The target is an ABM domain-containing protein from Sphingomonadales.

Target sequence: MISTIVRFKLAPGETHEEALEEIKKTIPIYQAAAPALIRKAIHLDAEAGVGRSIYLWADRASAEAFFARASEMIKAKTGHAPDVEYLDCDIVVDNQSGDVIFN

Starting nanobody, numbered sequentially along the chain: EVQLQESGGGLVQAGGSLRLSCAASGSSSKLIVMGWYRQAPGKQREVVAVINDEGNPYYVDSVKGRFTISRDNAKNTVYLQMNSLKPEDTAVYYCNVLKEDDWGATEWGKGTLVTVSS

Predicted structure:
């Protein structure tokens, strides 16, 4: 398993509600990335003008393929590749399932 | 701008089957996700099924094993085979797509009515 963290900026003056509505349009992308994408959490801080997405992936290859494709699209639109941090998951504790996963 | 045309809705008895189709036109970029949503009277629109351009599907739990989503990438068309229909499946079914070059740009179809009678 591997985690990824993506940090992004909101549009200038964009409200929490406006940013949330735009992000909701992307939900099907992440639904159709199952089962390789295990979980995604999206955090918005409209006061600071930033957001963070935290992903849990079954494997690194799937995460790399996803962000290679996403990075090309973002670079074409904005001129800059997104900042994606990759973190190997040594242990996952899931209290909802009661599982502990050692990688 | 993408234009969406849903078809295949109608009236069917409980236990029956319908096949929905949605053709997307007017997009110069690849459609990375295509999907079906539904809205029953007085309820919020909900996801039914989505499928990515690699053919990987997602289903809401209430339709798993009964509905099958598929797509034809060459025709930019998504299908929903609905089997073992229940009165609770009665809704307007909407098609939606996401473009590769703009993940925030989505378009909705006008919808097709599915009525399941007991």
């Amino acid at each position: 398993m591997i985690s990824t963290i993506v940090r992004f900026k909101l549009a200038p003056g964009e409200t929490h509600e406006e940013a949330l509505e735009e992000i909701k349009k992307t939900i099907p992308i992440y639904q159709a990335a199952a089962p390789a994408l295990i979980r995604k959490a999206i955090h918005l801080d409209a006061e600071a003008g930033v957001g963070r997405s935290i992903y849990l992936w079954a494997d690194r290859a799937s995460a790399e393929a996803f962000f290679a494709r996403a990075s090309e699209m973002i670079k074409a639109k904005t001129g800059h590749a997104p900042d994606v941090e990759y973190l190997d998951c040594d242990i996952v504790v899931d209290n909802q399932s009661g599982d502990v996963i050692f990688n | 701008e993408v234009q969406l045309q849903e078809s295949g809705g109608g009236l069917v008895q409980a236990g029956g089957s319908l096949r929905l189709s949605c053709a997307a036109s007017g997009s110069s970029s690849k459609l990375i996700v295509m999907g079906w949503y539904r809205q029953a009277p007085g309820k919020q629109r909900e996801v039914v099924a989505v499928i990515n351009d690699e053919g990987n599907p997602y289903y809401v739990d209430s339709v798993k094993g009964r509905f099958t989503i598929s797509r034809d990438n060459a025709k930019n068309t998504v299908y929903l085979q609905m089997n073992s229909l229940k009165p609770e499946d009665t809704a307007v079914y909407y098609c939606n797509v996401l473009k590769e070059d703009d993940w925030g740009a989505t378009e909705w179809g006008k919808g097709t009515l599915v009525t399941v009678s007991s």

All the structures and effects described here are predictions from a model, and none has been checked by experiment.

## Position 98

What does L98R, in CDR3, do to the starting design?

The mutant scores far below it. The binder's L98 rests against the target's P28 and I29, while with arginine the model finds no reliable way to dock the nanobody. A long, charged side chain probably suits this nonpolar patch less well than leucine. The starting design remains the reference, the best design so far.

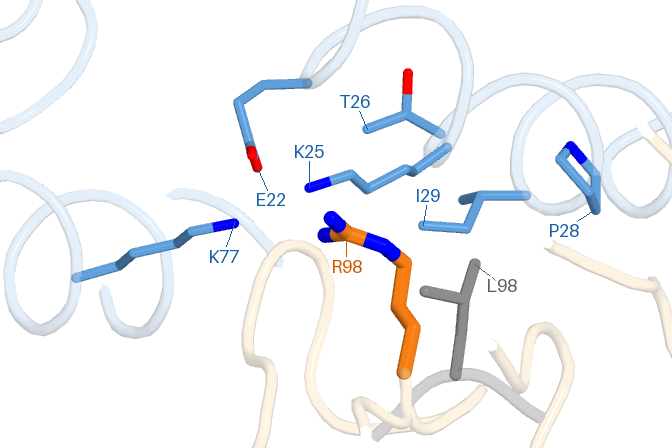
L98R near the target's K25, P28 and I29, with the old side chain in gray, the new one in orange and target residues in blue. These views use one predicted model apiece and draw its polar contacts as dashes; the text counts only contacts that most of the models share.

## Positions 32 and 102

What happens when I32F in CDR1 is paired with D102G in CDR3?

Predicted binding is stronger. The binder's I32 touches only the target's I29, whereas the larger phenylalanine also reaches R69 and M73. Glycine gives up D102's salt bridge to the target's K77 but makes a backbone hydrogen bond to it. The binder's K30 also no longer sits near the like-charged target R69. Broader contact and less repulsion could both help, though neither mutation is tested alone. Both carry forward into the new reference.

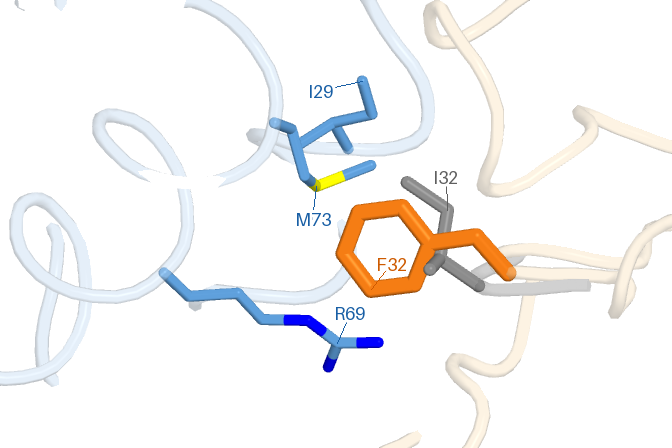
I32F beside the target's I29, R69 and M73.

## Positions 58 and 103

How does the reference respond to Y58N in CDR2 with W103Y in CDR3?

It gives a mutant that scores far below it. The binder's Y58 lies against the target's Q31, and W103 covers I29, F66, A70 and M73, a hydrophobic surface well suited to a broad indole ring. Both replacements are smaller, and the complex becomes too uncertain to read. Lost surface at either site may be responsible, and neither mutation is kept.

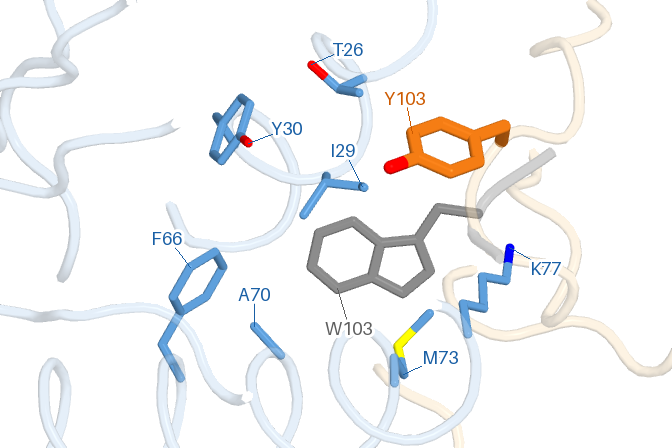
W103Y among the target's I29, F66, A70 and M73.

## Positions 58 and 102

What comes of combining Y58L and G102Q?

Predicted binding is far weaker, so the reference stands. Leucine replaces the flat ring lying on the target's Q31, and glutamine replaces the flexible glycine whose backbone bonds to the target's K77. No dependable arrangement emerges, which leaves it unclear whether the missing ring or the added side chain matters more.

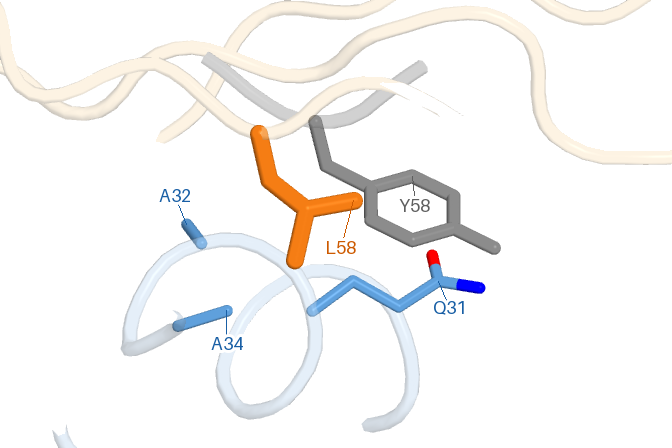
Y58L near the target's Q31, A32 and A34.

## Positions 52 and 53

What is the effect of the neighboring CDR2 mutations N52D and D53Q?

Together they score far below the reference and are dropped. The binder's N52 touches the target's A32 and hydrogen-bonds to its backbone, while D53 forms a salt bridge with the target's R69. Aspartate lacks asparagine's hydrogen-donating amide, and glutamine has no charge to pair with arginine. Either loss could explain why the model cannot settle on a placement.

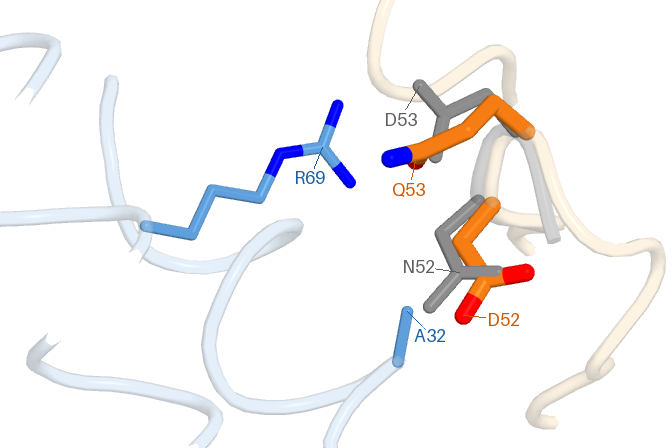
N52D and D53Q with the target's A32 and R69, the mutant laid onto the reference's pose.

## Position 104

Does G104T, in CDR3, make a difference?

Yes, the mutant scores above the reference and takes its place. Neither glycine nor threonine holds a consistent contact with the target in this comparison, so contacts do not explain the gain. Threonine restricts the backbone more than glycine and might steady the loop next to the binder's W103, but that is conjecture.

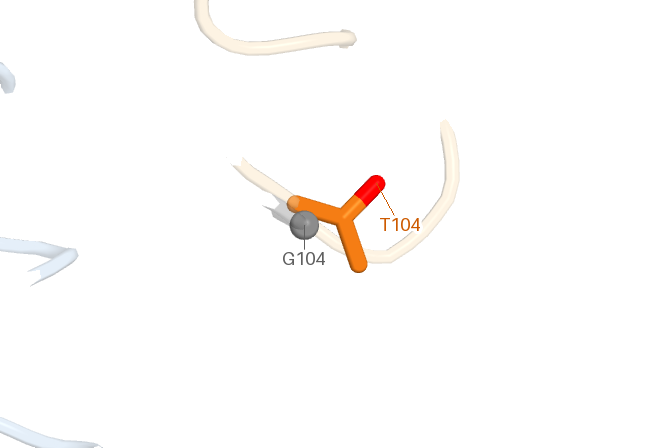
G104T, with no target residue close enough to be drawn.

## Positions 58 and 102, second pairing

How do Y58E and G102A fare together?

The pair scores far below the reference, which is unchanged. Glutamate puts a flexible, charged group where the binder's tyrosine meets the target's Q31. Alanine adds just a methyl group to G102, which now only grazes the target's M73 and K77. Losing the ring seems the bigger disturbance, but the mutant cannot be placed with confidence and the two effects are not separated.

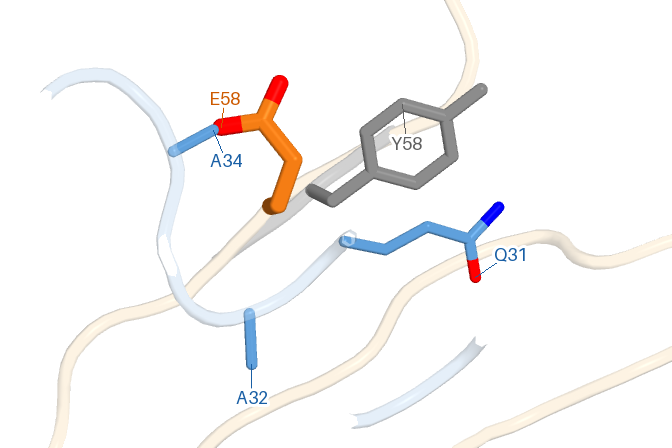
Y58E near the target's Q31, A32 and A34.

## Positions 50 and 102

What follows from V50E in CDR2 together with G102Y?

Predicted binding becomes far weaker, and both are discarded. The binder's V50 lightly brushes the target's P28, Q31 and A32, and G102 skims M73 and K77. In the mutant the nanobody docks differently: E50 forms a salt bridge with the target's R69, while Y102 bonds through the backbone to Y30 and leans on A70, M73 and I74. These attractive-looking contacts belong to another pose, so they are not simple additions to the existing interface.

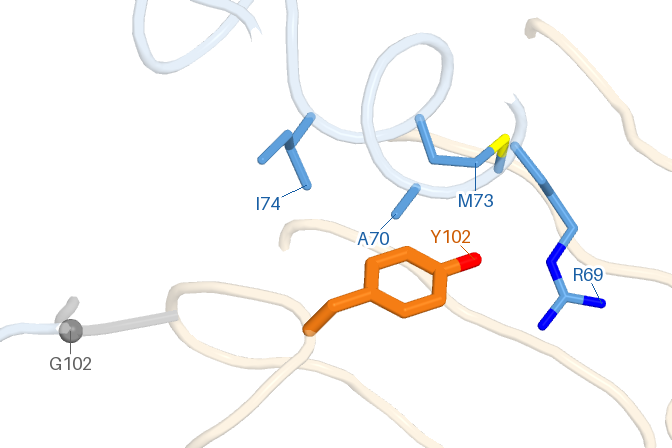
G102Y with the target's R69, A70, M73 and I74, the old binder laid onto the new pose.

## Position 98, second background

What does L98R do in a reference that carries F32, G102 and T104?

It scores below that reference and is set aside. This time the complex is readable: arginine keeps leucine's contact with the target's I29 and adds a hydrogen bond to the backbone of K25. The bond apparently does not repay the cost of bringing a positive charge next to a nonpolar patch and a lysine.

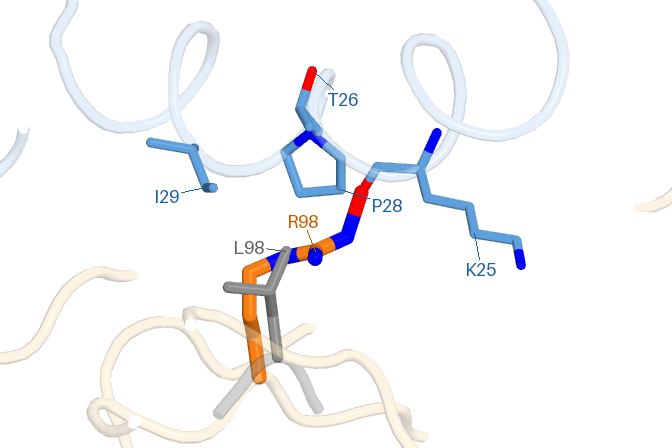
L98R beside the target's K25, T26, P28 and I29.

## Positions 51 and 53

Where do I51V and D53Y, both in CDR2, leave the design?

They put it far below the reference and are not retained. Binder position 51 has no lasting target contact as either isoleucine or valine. D53, however, pairs with the target's R69, and tyrosine loses that salt bridge without finding another partner. The missing charge is the likelier cause, although an effect of V51 within the nanobody cannot be excluded.

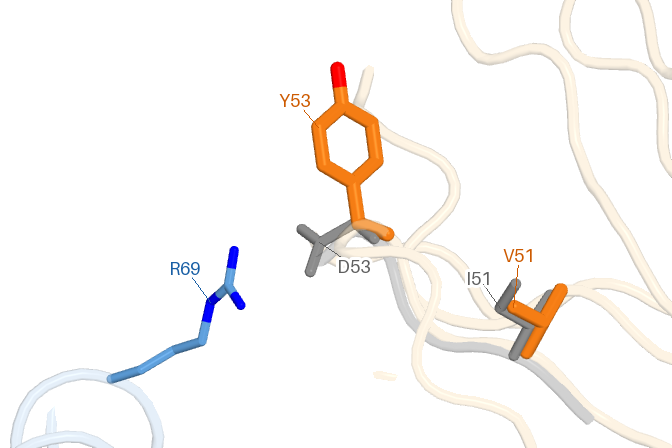
D53Y and I51V, shown with the target's R69.

## Positions 58 and 102, third pairing

What about Y58W together with G102D?

This mutant scores above the reference and becomes the new one. Tryptophan lies against the target's Q31 as tyrosine does, but offers a wider ring. Aspartate, the starting residue at binder position 102, turns a glancing contact with the target's M73 and K77 back into a salt bridge with K77. Either may contribute. The result also cautions against assuming that D102G was helpful when it arrived with I32F.

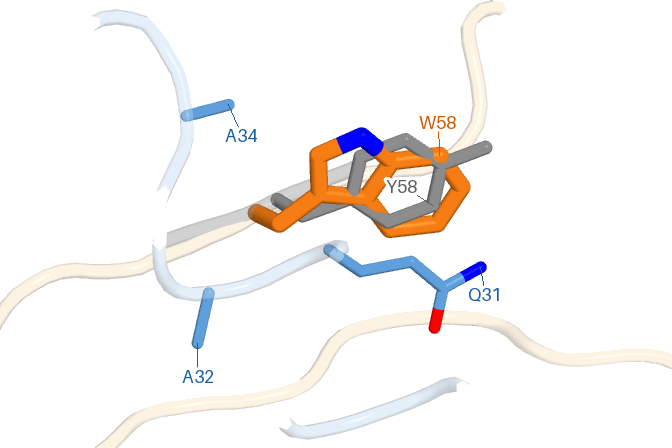
Y58W near the target's Q31, A32 and A34.

## Positions 33 and 58

How does the design take V33Y in CDR1 with W58T?

Predicted binding is far weaker, and the reference stays. The binder's compact V33 fits against the target's P28 and I29, where tyrosine may be too large, and threonine removes the ring covering the target's Q31. The model gives no trustworthy complex. Every nonaromatic replacement at 58 so far shares this outcome, though always alongside a second mutation.

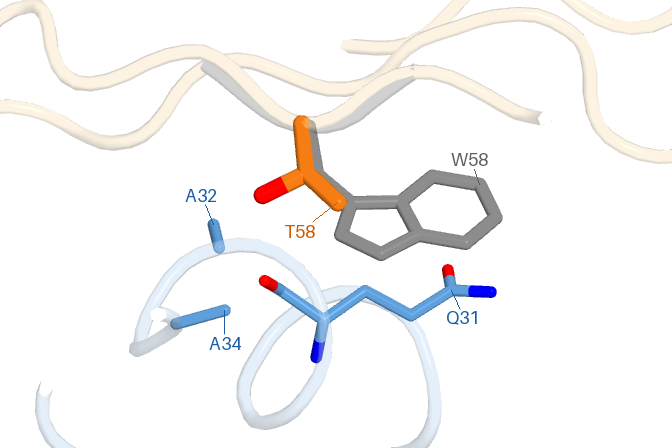
W58T near the target's Q31, A32 and A34, the mutant laid onto the reference's pose.

## Positions 32 and 50

What results from F32E combined with V50Y?

The mutant scores far below the reference and is dropped. The binder's F32 sits against the target's I29 and R69, and V50 against P28 and A32. Glutamate could in principle pair with R69, but it sacrifices the nonpolar ring, while tyrosine may crowd the space that valine fills. With the docking unresolved, neither explanation can be confirmed.

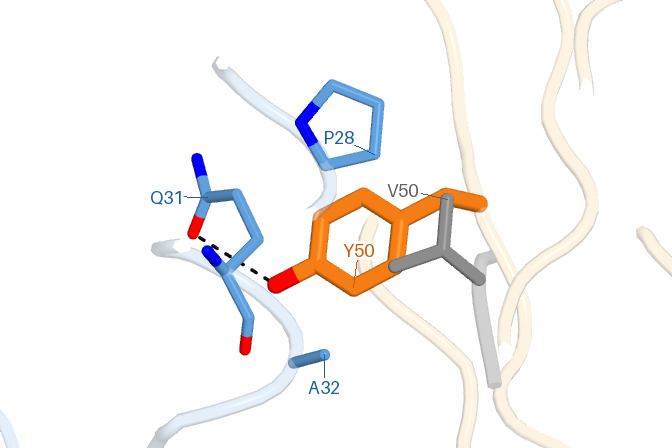
V50Y beside the target's P28, Q31 and A32.

## Positions 50 and 103

What happens with V50W and W103Y?

Again predicted binding is far weaker, and neither is kept. Tryptophan adds considerable bulk where the binder's V50 meets the target's P28 and A32. Tyrosine shrinks the ring that spans the target's I29, F66, R69, A70 and M73. The model has no firm placement for this mutant, which could reflect crowding at one site, lost coverage at the other, or both.

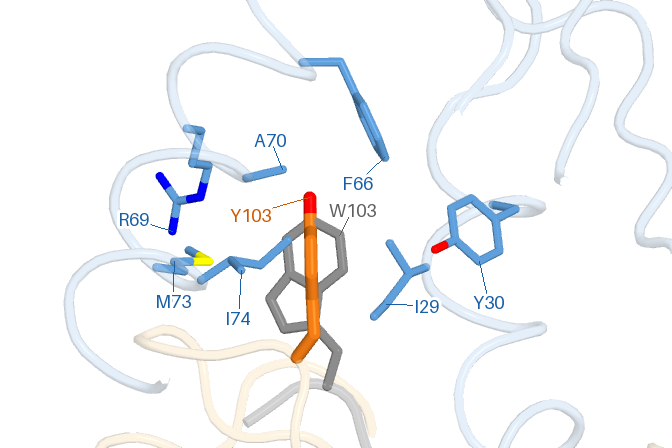
W103Y among the target's I29, F66, R69, A70 and M73.

## Position 52

What does N52L do on its own?

It scores far below the reference, so asparagine stays. Leucine is similar in size and still touches the target's A32, but it cannot hydrogen-bond to that residue's backbone. The binder's N56 also loses its bond to the backbone of the target's A34. This suggests that N52 supplies more than shape, with its amide anchoring CDR2 and helping to position N56.

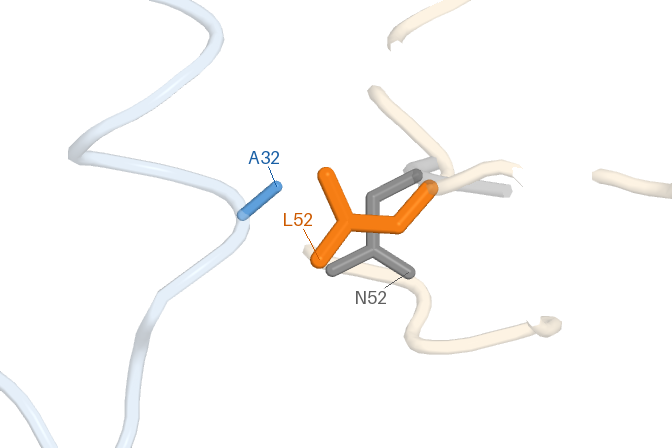
N52L next to the target's A32.

## Positions 56 and 98

How do N56Y in CDR2 and L98F compare with the reference?

They score far below it and are left behind. The binder's N56 hydrogen-bonds to the backbone of the target's A32 and A34, which tyrosine merely brushes. F98 extends leucine's contact with the target's I29 to K25 and P28. Nearby contacts shift too: the binder's V33 gains A32, Y37 gains P28, V50 trades P28 for Q31, and N52 no longer nestles against A32. The added nonpolar contact seems not to offset the lost hydrogen bonds and altered fit.

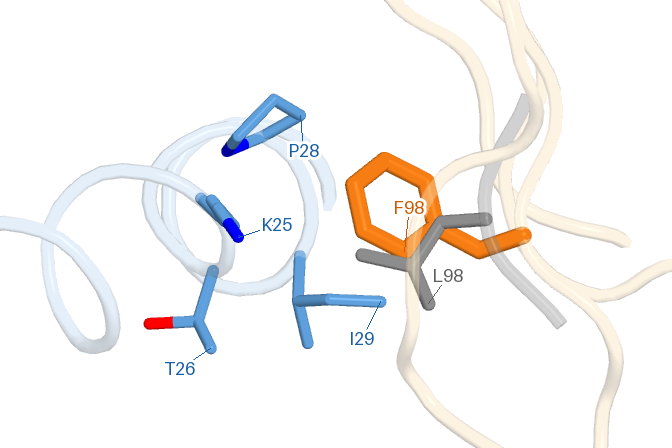
L98F beside the target's K25, T26, P28 and I29.

## Position 50

What is the effect of V50L alone?

Predicted binding is far weaker, and valine is retained. Leucine still meets the target's P28 but touches Q31 in place of A32. The binder's N52 loses its close fit against A32, and D102 exchanges its salt bridge with the target's K77 for a backbone hydrogen bond. One extra carbon appears enough to shift the interface, consistent with the results for glutamate, tyrosine and tryptophan here.

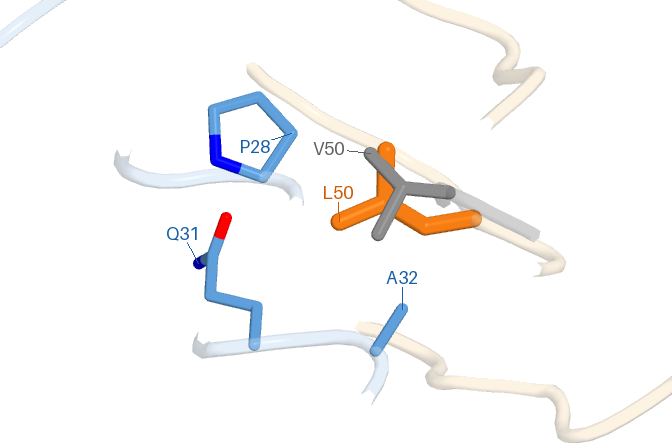
V50L near the target's P28, Q31 and A32.

## Positions 51 and 101

What do I51Y in CDR2 and D101S in CDR3 bring?

The mutant scores far below the reference, which holds. The binder's I51 has no regular target contact and D101 only grazes the target's M73, yet the model can no longer place the nanobody reliably. The contacts do not account for this, although a change in loop shape or internal packing is possible.

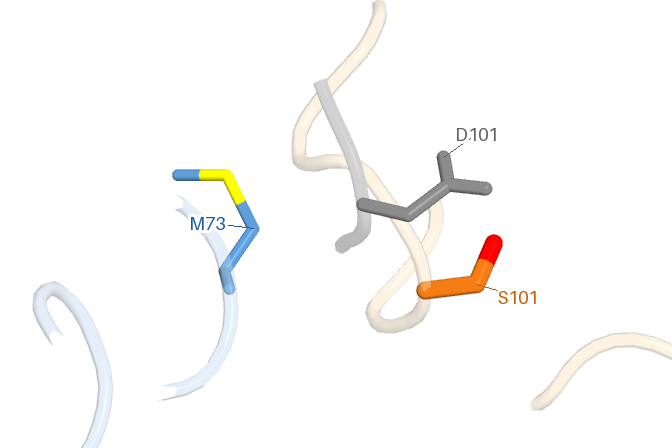
D101S near the target's M73.

## Position 52, second substitution

What happens with N52W?

Predicted binding falls to a far weaker level, and the mutation is not kept. Tryptophan replaces the small amide that fits against the target's A32 and bonds to its backbone, and no credible complex results. Bulk may add to the problem, but the loss of asparagine's particular hydrogen-bonding geometry would fit the leucine and aspartate mutants as well.

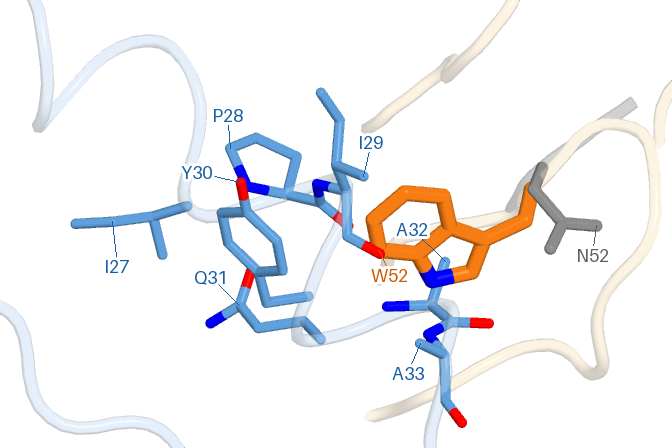
N52W near the target's P28, Q31, A32 and A33, the mutant laid onto the reference's pose.

## The resulting design

The best design overall is the reference formed by Y58W and G102D. It differs from the start by I32F, Y58W and G104T, scores far above it, and has a confidently predicted interface in which T104 now touches the target's E22.

Final sequence: EVQLQESGGGLVQAGGSLRLSCAASGSSSKLFVMGWYRQAPGKQREVVAVINDEGNPWYVDSVKGRFTISRDNAKNTVYLQMNSLKPEDTAVYYCNVLKEDDWTATEWGKGTLVTVSS

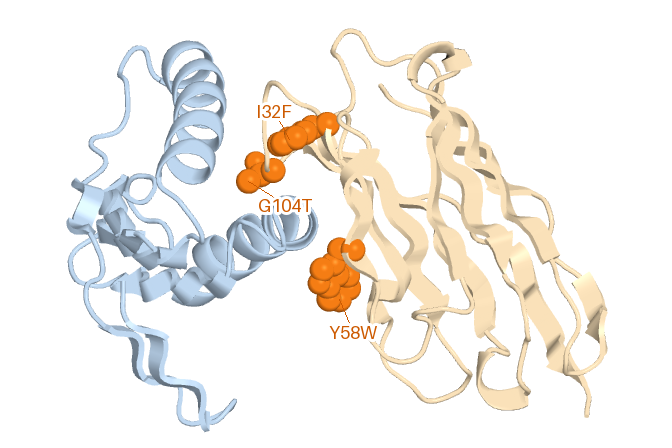
The final complex, with the target in pale blue, the binder in pale orange and the side chains that differ from the start as orange spheres.

## What this target wants

The predictions favor aromatic cover for the target's helical surface: binder W103 across I29, F66, R69, A70 and M73, F32 against I29 and R69, and a ring at 58, tryptophan in the best design, against Q31. Around the target's P28 and I29 they favor modest nonpolar side chains, namely V33, V50 and L98.

Polar contacts complete the fit. The binder's N52 and N56 bond to the target's backbone around A32 and A34, D53 and E100 pair with R69, and D102 pairs with K77, though that last bridge appears dispensable. Threonine is preferred to glycine at binder position 104 for reasons that remain unclear.

The clearest things to avoid, from single mutations, are enlarging V50, replacing N52 with a hydrophobic residue and putting arginine at 98. Paired mutations give less certain warnings against removing the rings at 32 and 58, shrinking W103, enlarging V33, and giving up D53's charge or N56's hydrogen bonds.